An antibody Fv against a HicB-like antitoxin, swap by swap

Our target is a HicB-like antitoxin domain-containing protein from Secundilactobacillus malefermentans.

The target sequence: MQNDMVSYPAVLTPLENDHFLISFPDIPGAFATAPCLSDAFSLAVDTLGSALLDRPNLPLPSDPPKNQFGPDGSLTILISVDLTHVA

We start from this Fv: VH: EVQLVQSGAEVKKPGSSVKVSCKASGYTFTEYLMNWVRQAPGQGLEWMGEIVPLLDETFYAQKFQGRVTITADKSTSTAYMELSSLRSEDTAVYYCARGDLLYRPYKGMDYWGQGTTVTVSS VL: DIQMTQSPSSLSASVGDRVTITCRISENIRNALAWYQQKPGKAPKLLIYAASNLADGVPSRFSGSGSGTDFTLTISSLQPEDFATYYCQHKYNYTLTFGQGTKLEIK

Predicted structure:
């Protein structure tokens, strides 16, 4: 039973209205906004899954940075999705 | 009130360039995309590209790659589209149009500028 | 290479008629499709987003349906102000594409 899990780094960037921008360095244009950090994780999974299904080939994932925290208050996390369960 | 106000009409000679501006107001400029769409006389709508001002990240339609440059000035909430090596078939109305950053659900382009007529003639 | 076919290219109808316009896309775009109305000399106006959601301020006689590859815009009871050109538009793999348009003329 081989898994189809793929993982990509996501960057969560604080916005002026206390929301977060979710972006994927390896998947340009795959954005979302979340009202709080806890919502950002599930929305990142949904956004990643949808964006990968819209592509003819999977981009090569970057290694996550050693320091997860950016100088702008951003946070880099690794987001994983099971491609067999993406609708 | 969200408004997108574009620069005025331009008459250009073949081989030159044009730069159209789009000043946004009534919303936080860096929280949305800006698209550029053109329409030749009697023709349909044609997407040229978009910019994410927060990240200074651009995406261009393949047809315009190499001729179009889209930029944004966050301090003035203004987007720009520059088209080089103009030909007569570049005569069109050029629109800016705001898009949501949210990838899904896709929300389309909800606010449009008034359009800028660019005429390319000898 | 994603292809988008909008049909019909033009049509004539009477006030009160039900009108349908279709958009077919060569790839499964799920519901990432929008519909626009454009009157002569004006910028396009968003009608429907995400295939079926009515944009703010749009009359309820407009509706969108479909998912995947086949999409429909319906005007349930045509009004004189609905004379316009209609465009479908999708976003797929960072590319935005408009249909070629449907010119709706009122008899």
């Amino acid at each position: 039973m081989q898994n189809d899990m793929v993982s990509y780094p996501a960057v969560l960037t604080p916005l002026e209205n206390d929301h977060f921008l979710i972006s994927f360095p390896d998947i340009p244009g795959a954005f979302a906004t979340a009202p709080c950090l806890s919502d950002a994780f599930s929305l990142a999974v949904d956004t990643l899954g949808s964006a990968l299904l819209d592509r003819p080939n999977l981009p090569l994932p970057s290694d996550p940075p050693k320091n997860q925290f950016g100088p702008d208050g951003s946070l880099t996390i690794l987001i994983s999705v099971d491609l067999t369960h993406v609708a | 009130e969200v408004q997108l106000v574009q620069s005025g009409a331009e008459v250009k000679k073949p081989g030159s360039s044009v730069k159209v501006s789009c000043k946004a107001s009534g919303y936080t400029f860096t929280e949305y995309l800006m698209n550029w769409v053109r329409q030749a006389p009697g023709q349909g709508l044609e997407w040229m590209g978009e910019i994410v001002p927060l990240l200074d990240e651009t995406f261009y339609a393949q047809k315009f790659q190499g001729r179009v440059t889209i930029t944004a000035d966050k301090s003035t909430s203004t987007a720009y589209m520059e088209l080089s090596s103009l030909r007569s078939e570049d005569t069109a109305v050029y629109y800016c149009a705001r898009g949501d950053l949210l990838y899904r659900p896709y929300k389309g382009m909800d606010y449009w500028g008034q359009g800028t007529t660019v005429t390319v003639s000898s | 290479d994603i292809q988008m076919t909008q049909s019909p290219s033009s049509l004539s109808a009477s006030v009160g008629d039900r009108v349908t316009i279709t958009c077919r896309i060569s790839e499964n775009i799920r519901n990432a499709l929008a519909w626009y109305q454009q009157k002569p000399g004006k910028a396009p106006k968003l009608l429907i987003y995400a295939a079926s959601n009515l944009a703010d301020g749009v009359p309820s006689r407009f509706s969108g349906s479909g998912s995947g590859t086949d999409f429909t815009l319906t005007i349930s009871s045509l009004q004189p102000e609905d004379f316009a050109t209609y465009y479908c538009q999708h976003k797929y793999n960072y590319t935005l594409t408009f249909g070629q348009g449907t010119k709706l003329e009122i008899k």

The site on the target spans strand residues such as L15, L21 and T33, a loop from I27 to F31, and a helix bearing S50 and D54, followed by R55. Antibody residues are marked HC for heavy chain or LC for light chain, and unmarked ones are the target's. Numbering runs sequentially along each chain.

Every structure and binding outcome here is a prediction, and nothing has been measured. We compare each mutant with the best design so far, the reference.

We begin with HC L102S, HC Y103W and LC Y94W, which together rank far lower. HC L102 originally touches A32, HC Y103 hydrogen-bonds to D54 and the F31 backbone, and LC Y94 lies along the loop. The mutant cannot be placed reliably, and we cannot single out a cause.

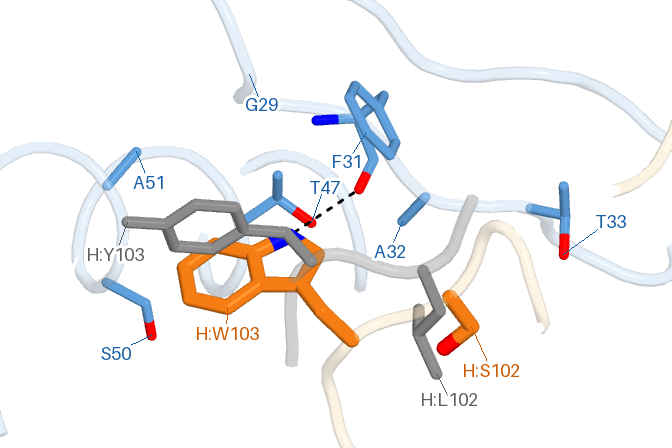
HC Y103W and HC L102S near F31, A32 and S50, with old side chains gray, new ones orange and target residues blue. The close-ups each come from a single predicted structure, whose polar contacts are dashed; the text follows the consensus of the predictions, so the two can differ.

HC V52T is predicted to be tolerated, with about the same rank. Threonine has nearly valine's shape and still rests against F31, so the added hydroxyl seems to matter little. The reference stays.

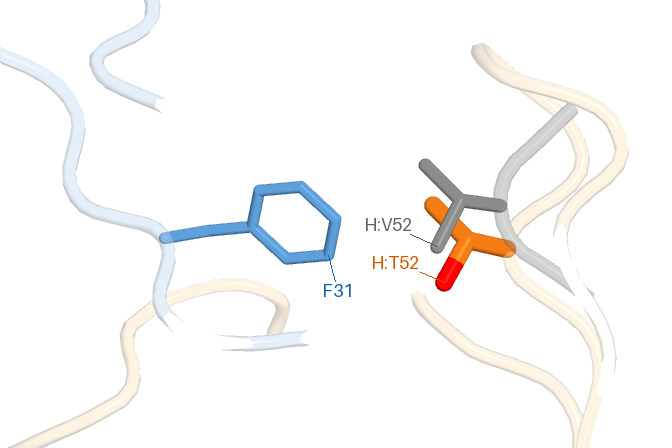
HC V52T beside F31.

Pair HC R104Y with LC Y92G, and predicted affinity is much lower. Both original residues hold D54, the arginine by a salt bridge and the tyrosine through its backbone. No reliable complex emerges, perhaps because both holds go at once.

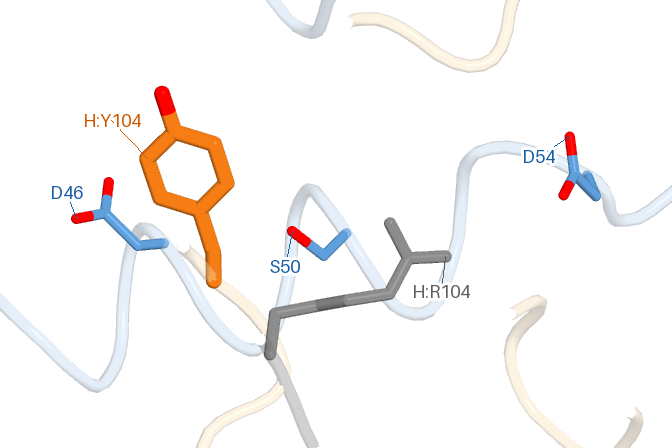
HC R104Y with D46, S50 and D54.

HC L55A comes out about level, and we keep the reference. Alanine still meets F31 but no longer reaches L21. HC E31 gains a hydrogen bond to H19 while HC Y103 loses its backbone bond to F31, so gains and losses may cancel.

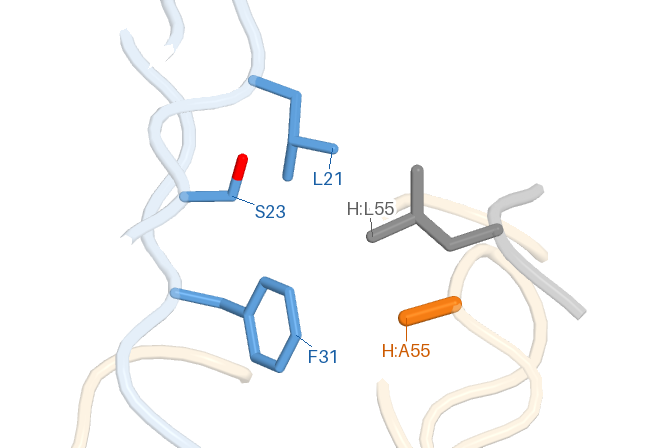
HC L55A with L21, S23 and F31.

HC Y103V with LC Y94F comes out far behind in the prediction, without a dependable binding position. Valine lacks the reach and hydroxyl that let HC Y103 bond to D54, and phenylalanine removes the LC tyrosine's hydroxyl near P28 and R55. Either could matter.

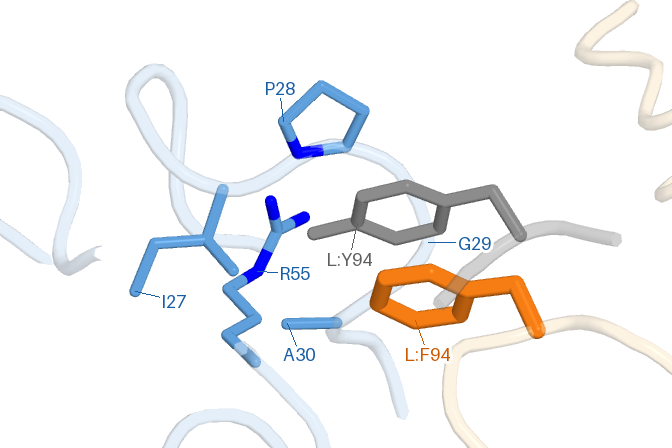
LC Y94F beside P28, G29 and R55.

On its own, HC L101N is predicted to be severely damaging. The leucine lies against F31, and with asparagine the complex becomes uncertain. A polar amide is probably a poor partner for that hydrophobic ring.

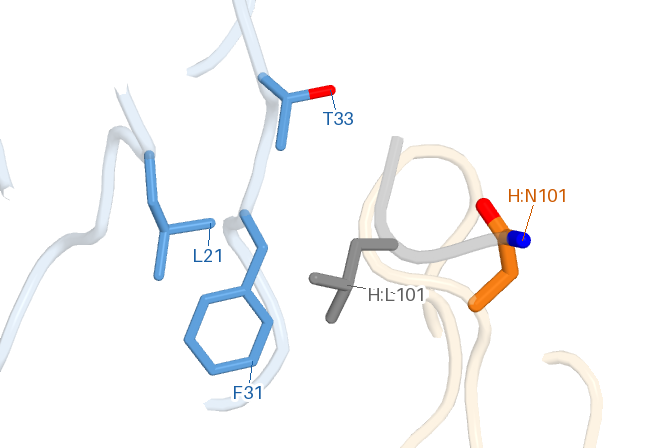
HC L101N with L21, F31 and T33.

The combination of HC L55R, LC R30L and LC N93L ranks far lower. It puts charge where leucine met L21 and F31, and removes the groups forming LC R30's salt bridge to D54 and LC N93's hydrogen bond to R55. With no trustworthy structure, we cannot divide the blame.

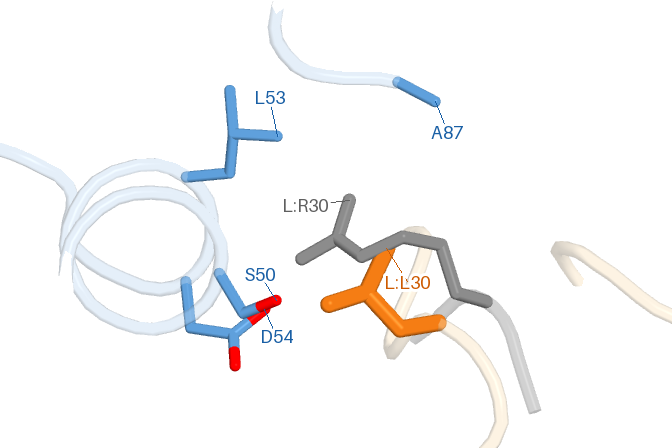
LC R30L, laid onto the earlier design's pose, near L53 and D54.

With HC E31H and LC R30S, predicted affinity falls a long way, and the placement is unresolved. The glutamate had touched L15, while the arginine had met L53 and paired with D54. Serine cannot form that salt bridge, though the histidine may also contribute.

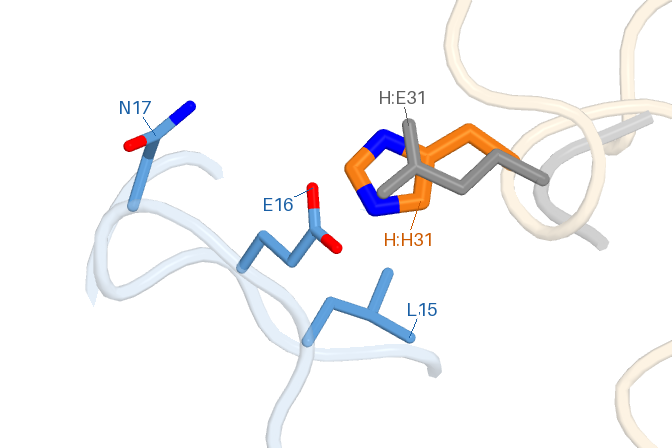
HC E31H with L15, E16 and N17.

What about LC R30K alone? It ranks far lower, with no reliable complex. Lysine keeps the positive charge, so the contact with L53 and D54 seems to need arginine's reach or its flat, multiply hydrogen-bonding guanidinium group.

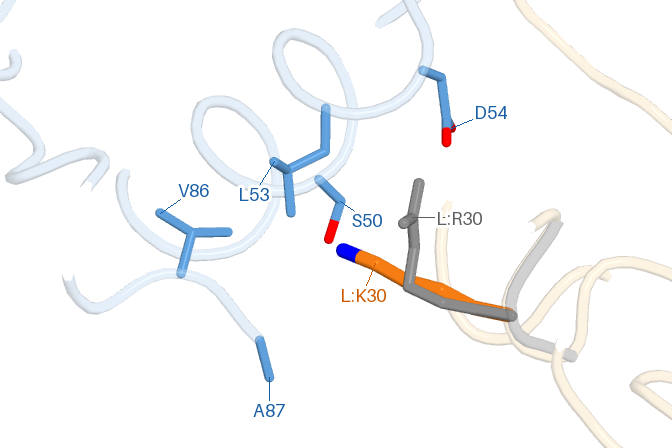
LC R30K, laid onto the earlier design's pose, near S50, L53 and D54.

HC F59I, LC Y92N and LC Y94F together fall far behind in the prediction. Two of the original rings cover P28 and G29, and LC Y92 sits against D54. The mutant's position is uncertain, leaving the individual effects unknown.

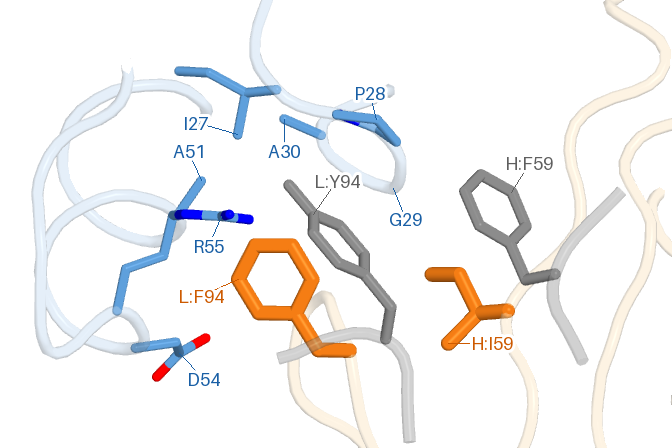
LC Y94F and HC F59I around P28, G29 and R55.

HC L101I is predicted to be highly damaging, and the fit against F31 gives way to an uncertain complex. Isoleucine is as hydrophobic as leucine but branches nearer the backbone. Taken with the asparagine result, this suggests that shape matters here as well as hydrophobicity.

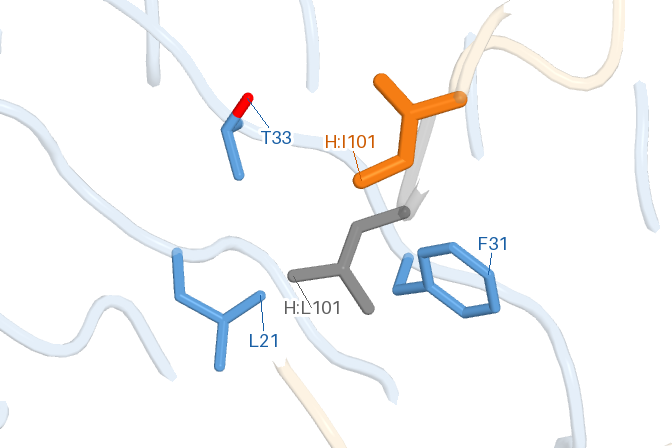
HC L101I with L21, F31 and T33.

LC N93L by itself ranks higher and becomes the reference. Leucine trades the hydrogen bond to R55 for close contact with D54 and R55. LC Y94 loses its hydrogen bonds, while HC L54 gains T13 and HC L101 gains L21. Better nonpolar packing may outweigh the lost bonds. This also points to the HC L55R and LC R30L swaps as the likelier trouble in the earlier triple.

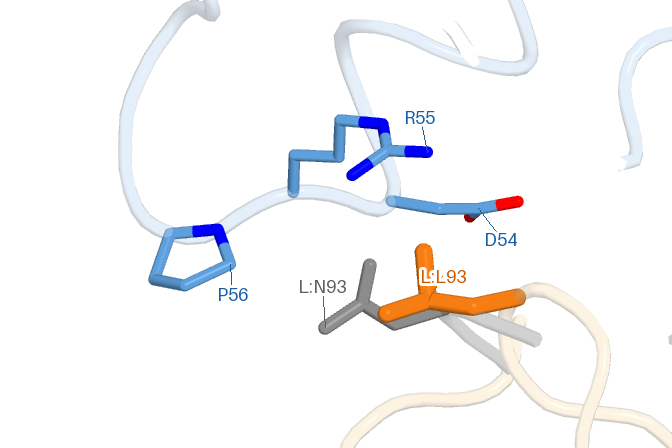
LC N93L with D54, R55 and P56.

Adding HC Y103N and LC R30M gives much lower predicted affinity and no settled placement. The tyrosine had spanned loop and helix, bonding to F31 and D54, and the arginine had bonded to L53 and D54. A short amide and an uncharged methionine probably cannot maintain that network.

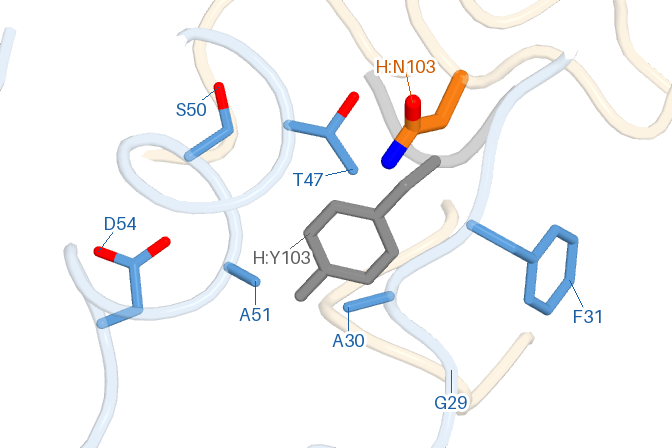
HC Y103N with A30, F31, S50 and D54.

HC L55F ranks far lower. Leucine fits against L21 and F31, but the phenylalanine mutant cannot be positioned with confidence. Since alanine is tolerated and arginine appears in a much lower-ranked mutant, space here may be limited.

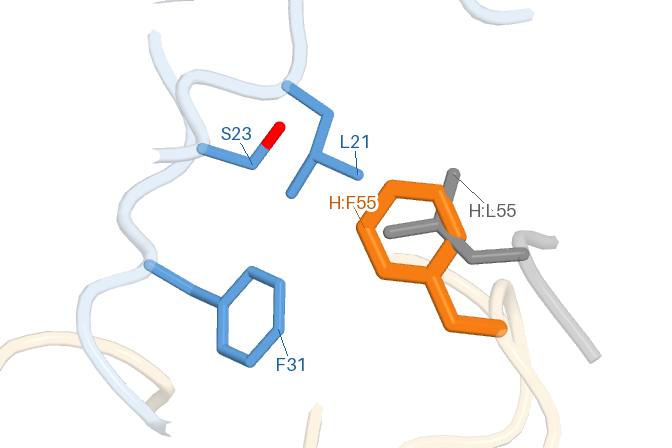
HC L55F with L21, S23 and F31.

LC Y94T is predicted to be advantageous, and we carry it forward. In the current reference the tyrosine rests only on P28, and threonine does the same. The ring appears dispensable by now, but the contacts do not explain the gain.

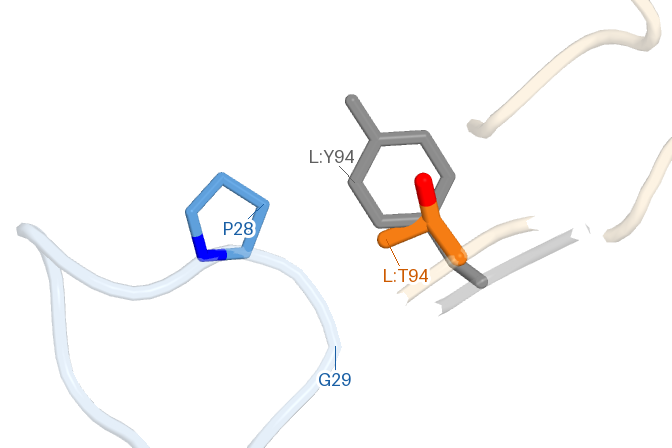
LC Y94T beside P28 and G29.

HC T28S with LC Y92S comes out ahead in the prediction, giving a new reference. HC T28 only grazed E16, whereas serine hydrogen-bonds to N17. LC S92 gives up the tyrosine's hold on D54, and its neighbor LC L93 now reaches I27, G29 and A30. Removing the ring may let that leucine settle, though neither swap is isolated.

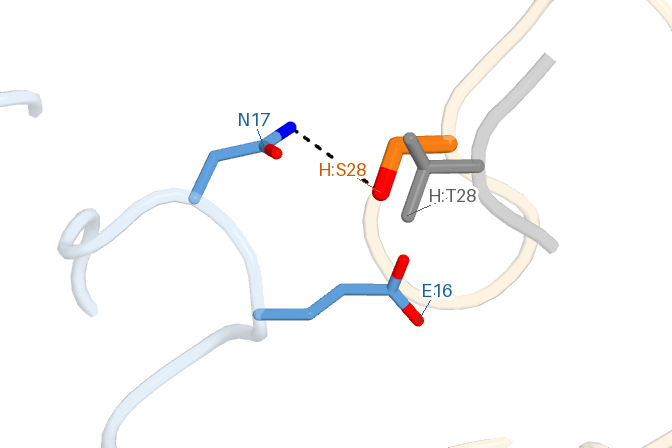
HC T28S with E16 and N17.

HC L54Y plus HC L101W ranks far lower. Tyrosine keeps the contacts with T13, L15 and L21, and tryptophan adds A32 and a hydrogen bond to T33. However, HC L102 loses A32, and HC Y103 loses A51 and its backbone bond to F31. The extra bulk may displace the HC loop that carries them.

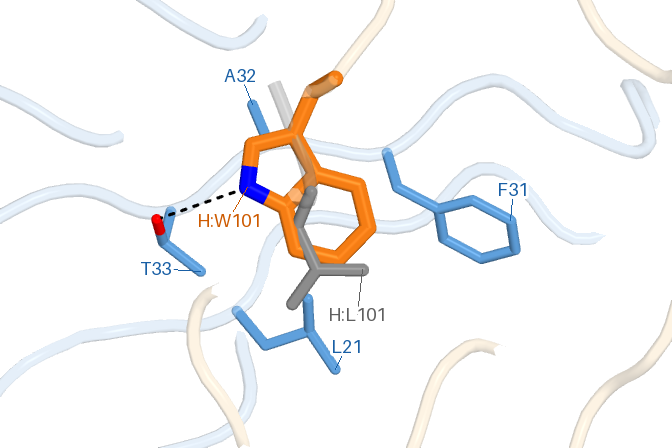
HC L101W with L21, F31, A32 and T33.

With HC V52A, HC L54A and HC L102R, predicted affinity is higher, and we keep all three. HC A52 still touches F31, HC R102 still meets A32, and HC A54 largely withdraws from the strands. HC L33 and HC L55 gain contact with F31, and HC F59 with G29. Smaller side chains may let these neighbors close in, but the credit belongs to the set.

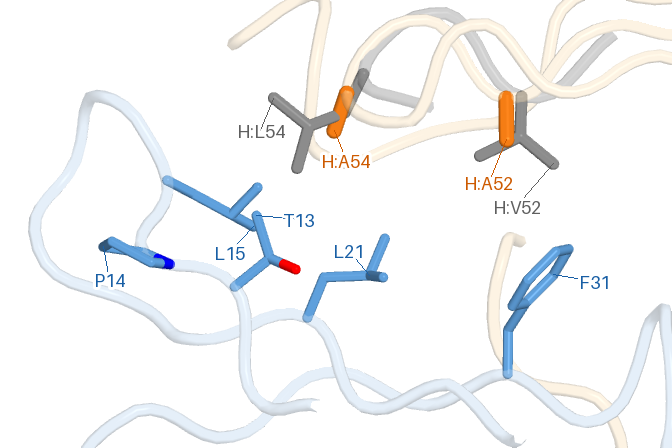
HC L54A and HC V52A with T13, L15, L21 and F31.

That mutant is the best overall, ranking far higher than the start, with a confidently predicted interface. It carries HC T28S, V52A, L54A and L102R, and LC Y92S, N93L and Y94T.

Its sequence: VH: EVQLVQSGAEVKKPGSSVKVSCKASGYSFTEYLMNWVRQAPGQGLEWMGEIAPALDETFYAQKFQGRVTITADKSTSTAYMELSSLRSEDTAVYYCARGDLRYRPYKGMDYWGQGTTVTVSS VL: DIQMTQSPSSLSASVGDRVTITCRISENIRNALAWYQQKPGKAPKLLIYAASNLADGVPSRFSGSGSGTDFTLTISSLQPEDFATYYCQHKSLTTLTFGQGTKLEIK

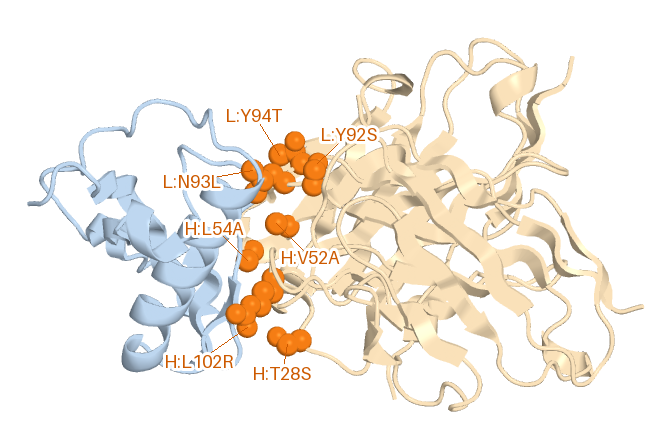
The final complex, with the target pale blue, the binder pale orange and side chains that differ from the start as orange spheres.

So what does this target want? The predictions favor a close hydrophobic fit around F31 and L21, supplied by HC L33, A52, L55, F59 and L101, with leucine the preferred shape at HC 101. They favor keeping D54 paired with LC R30 and HC R104, and keeping HC Y103 to link D54 with the F31 backbone. The evidence is clearest for LC R30, since those two HC residues change only alongside others.

Along the target's loop, they favor leucine at LC 93 between small polar neighbors, with threonine at LC 94 resting on P28. At the edge, HC S28 and E31 offer hydrogen bonds to E16, N17 and H19. The things to avoid, on these predictions, are extra bulk beside L21 and F31, asparagine or isoleucine at HC 101, and replacing LC R30, even with lysine.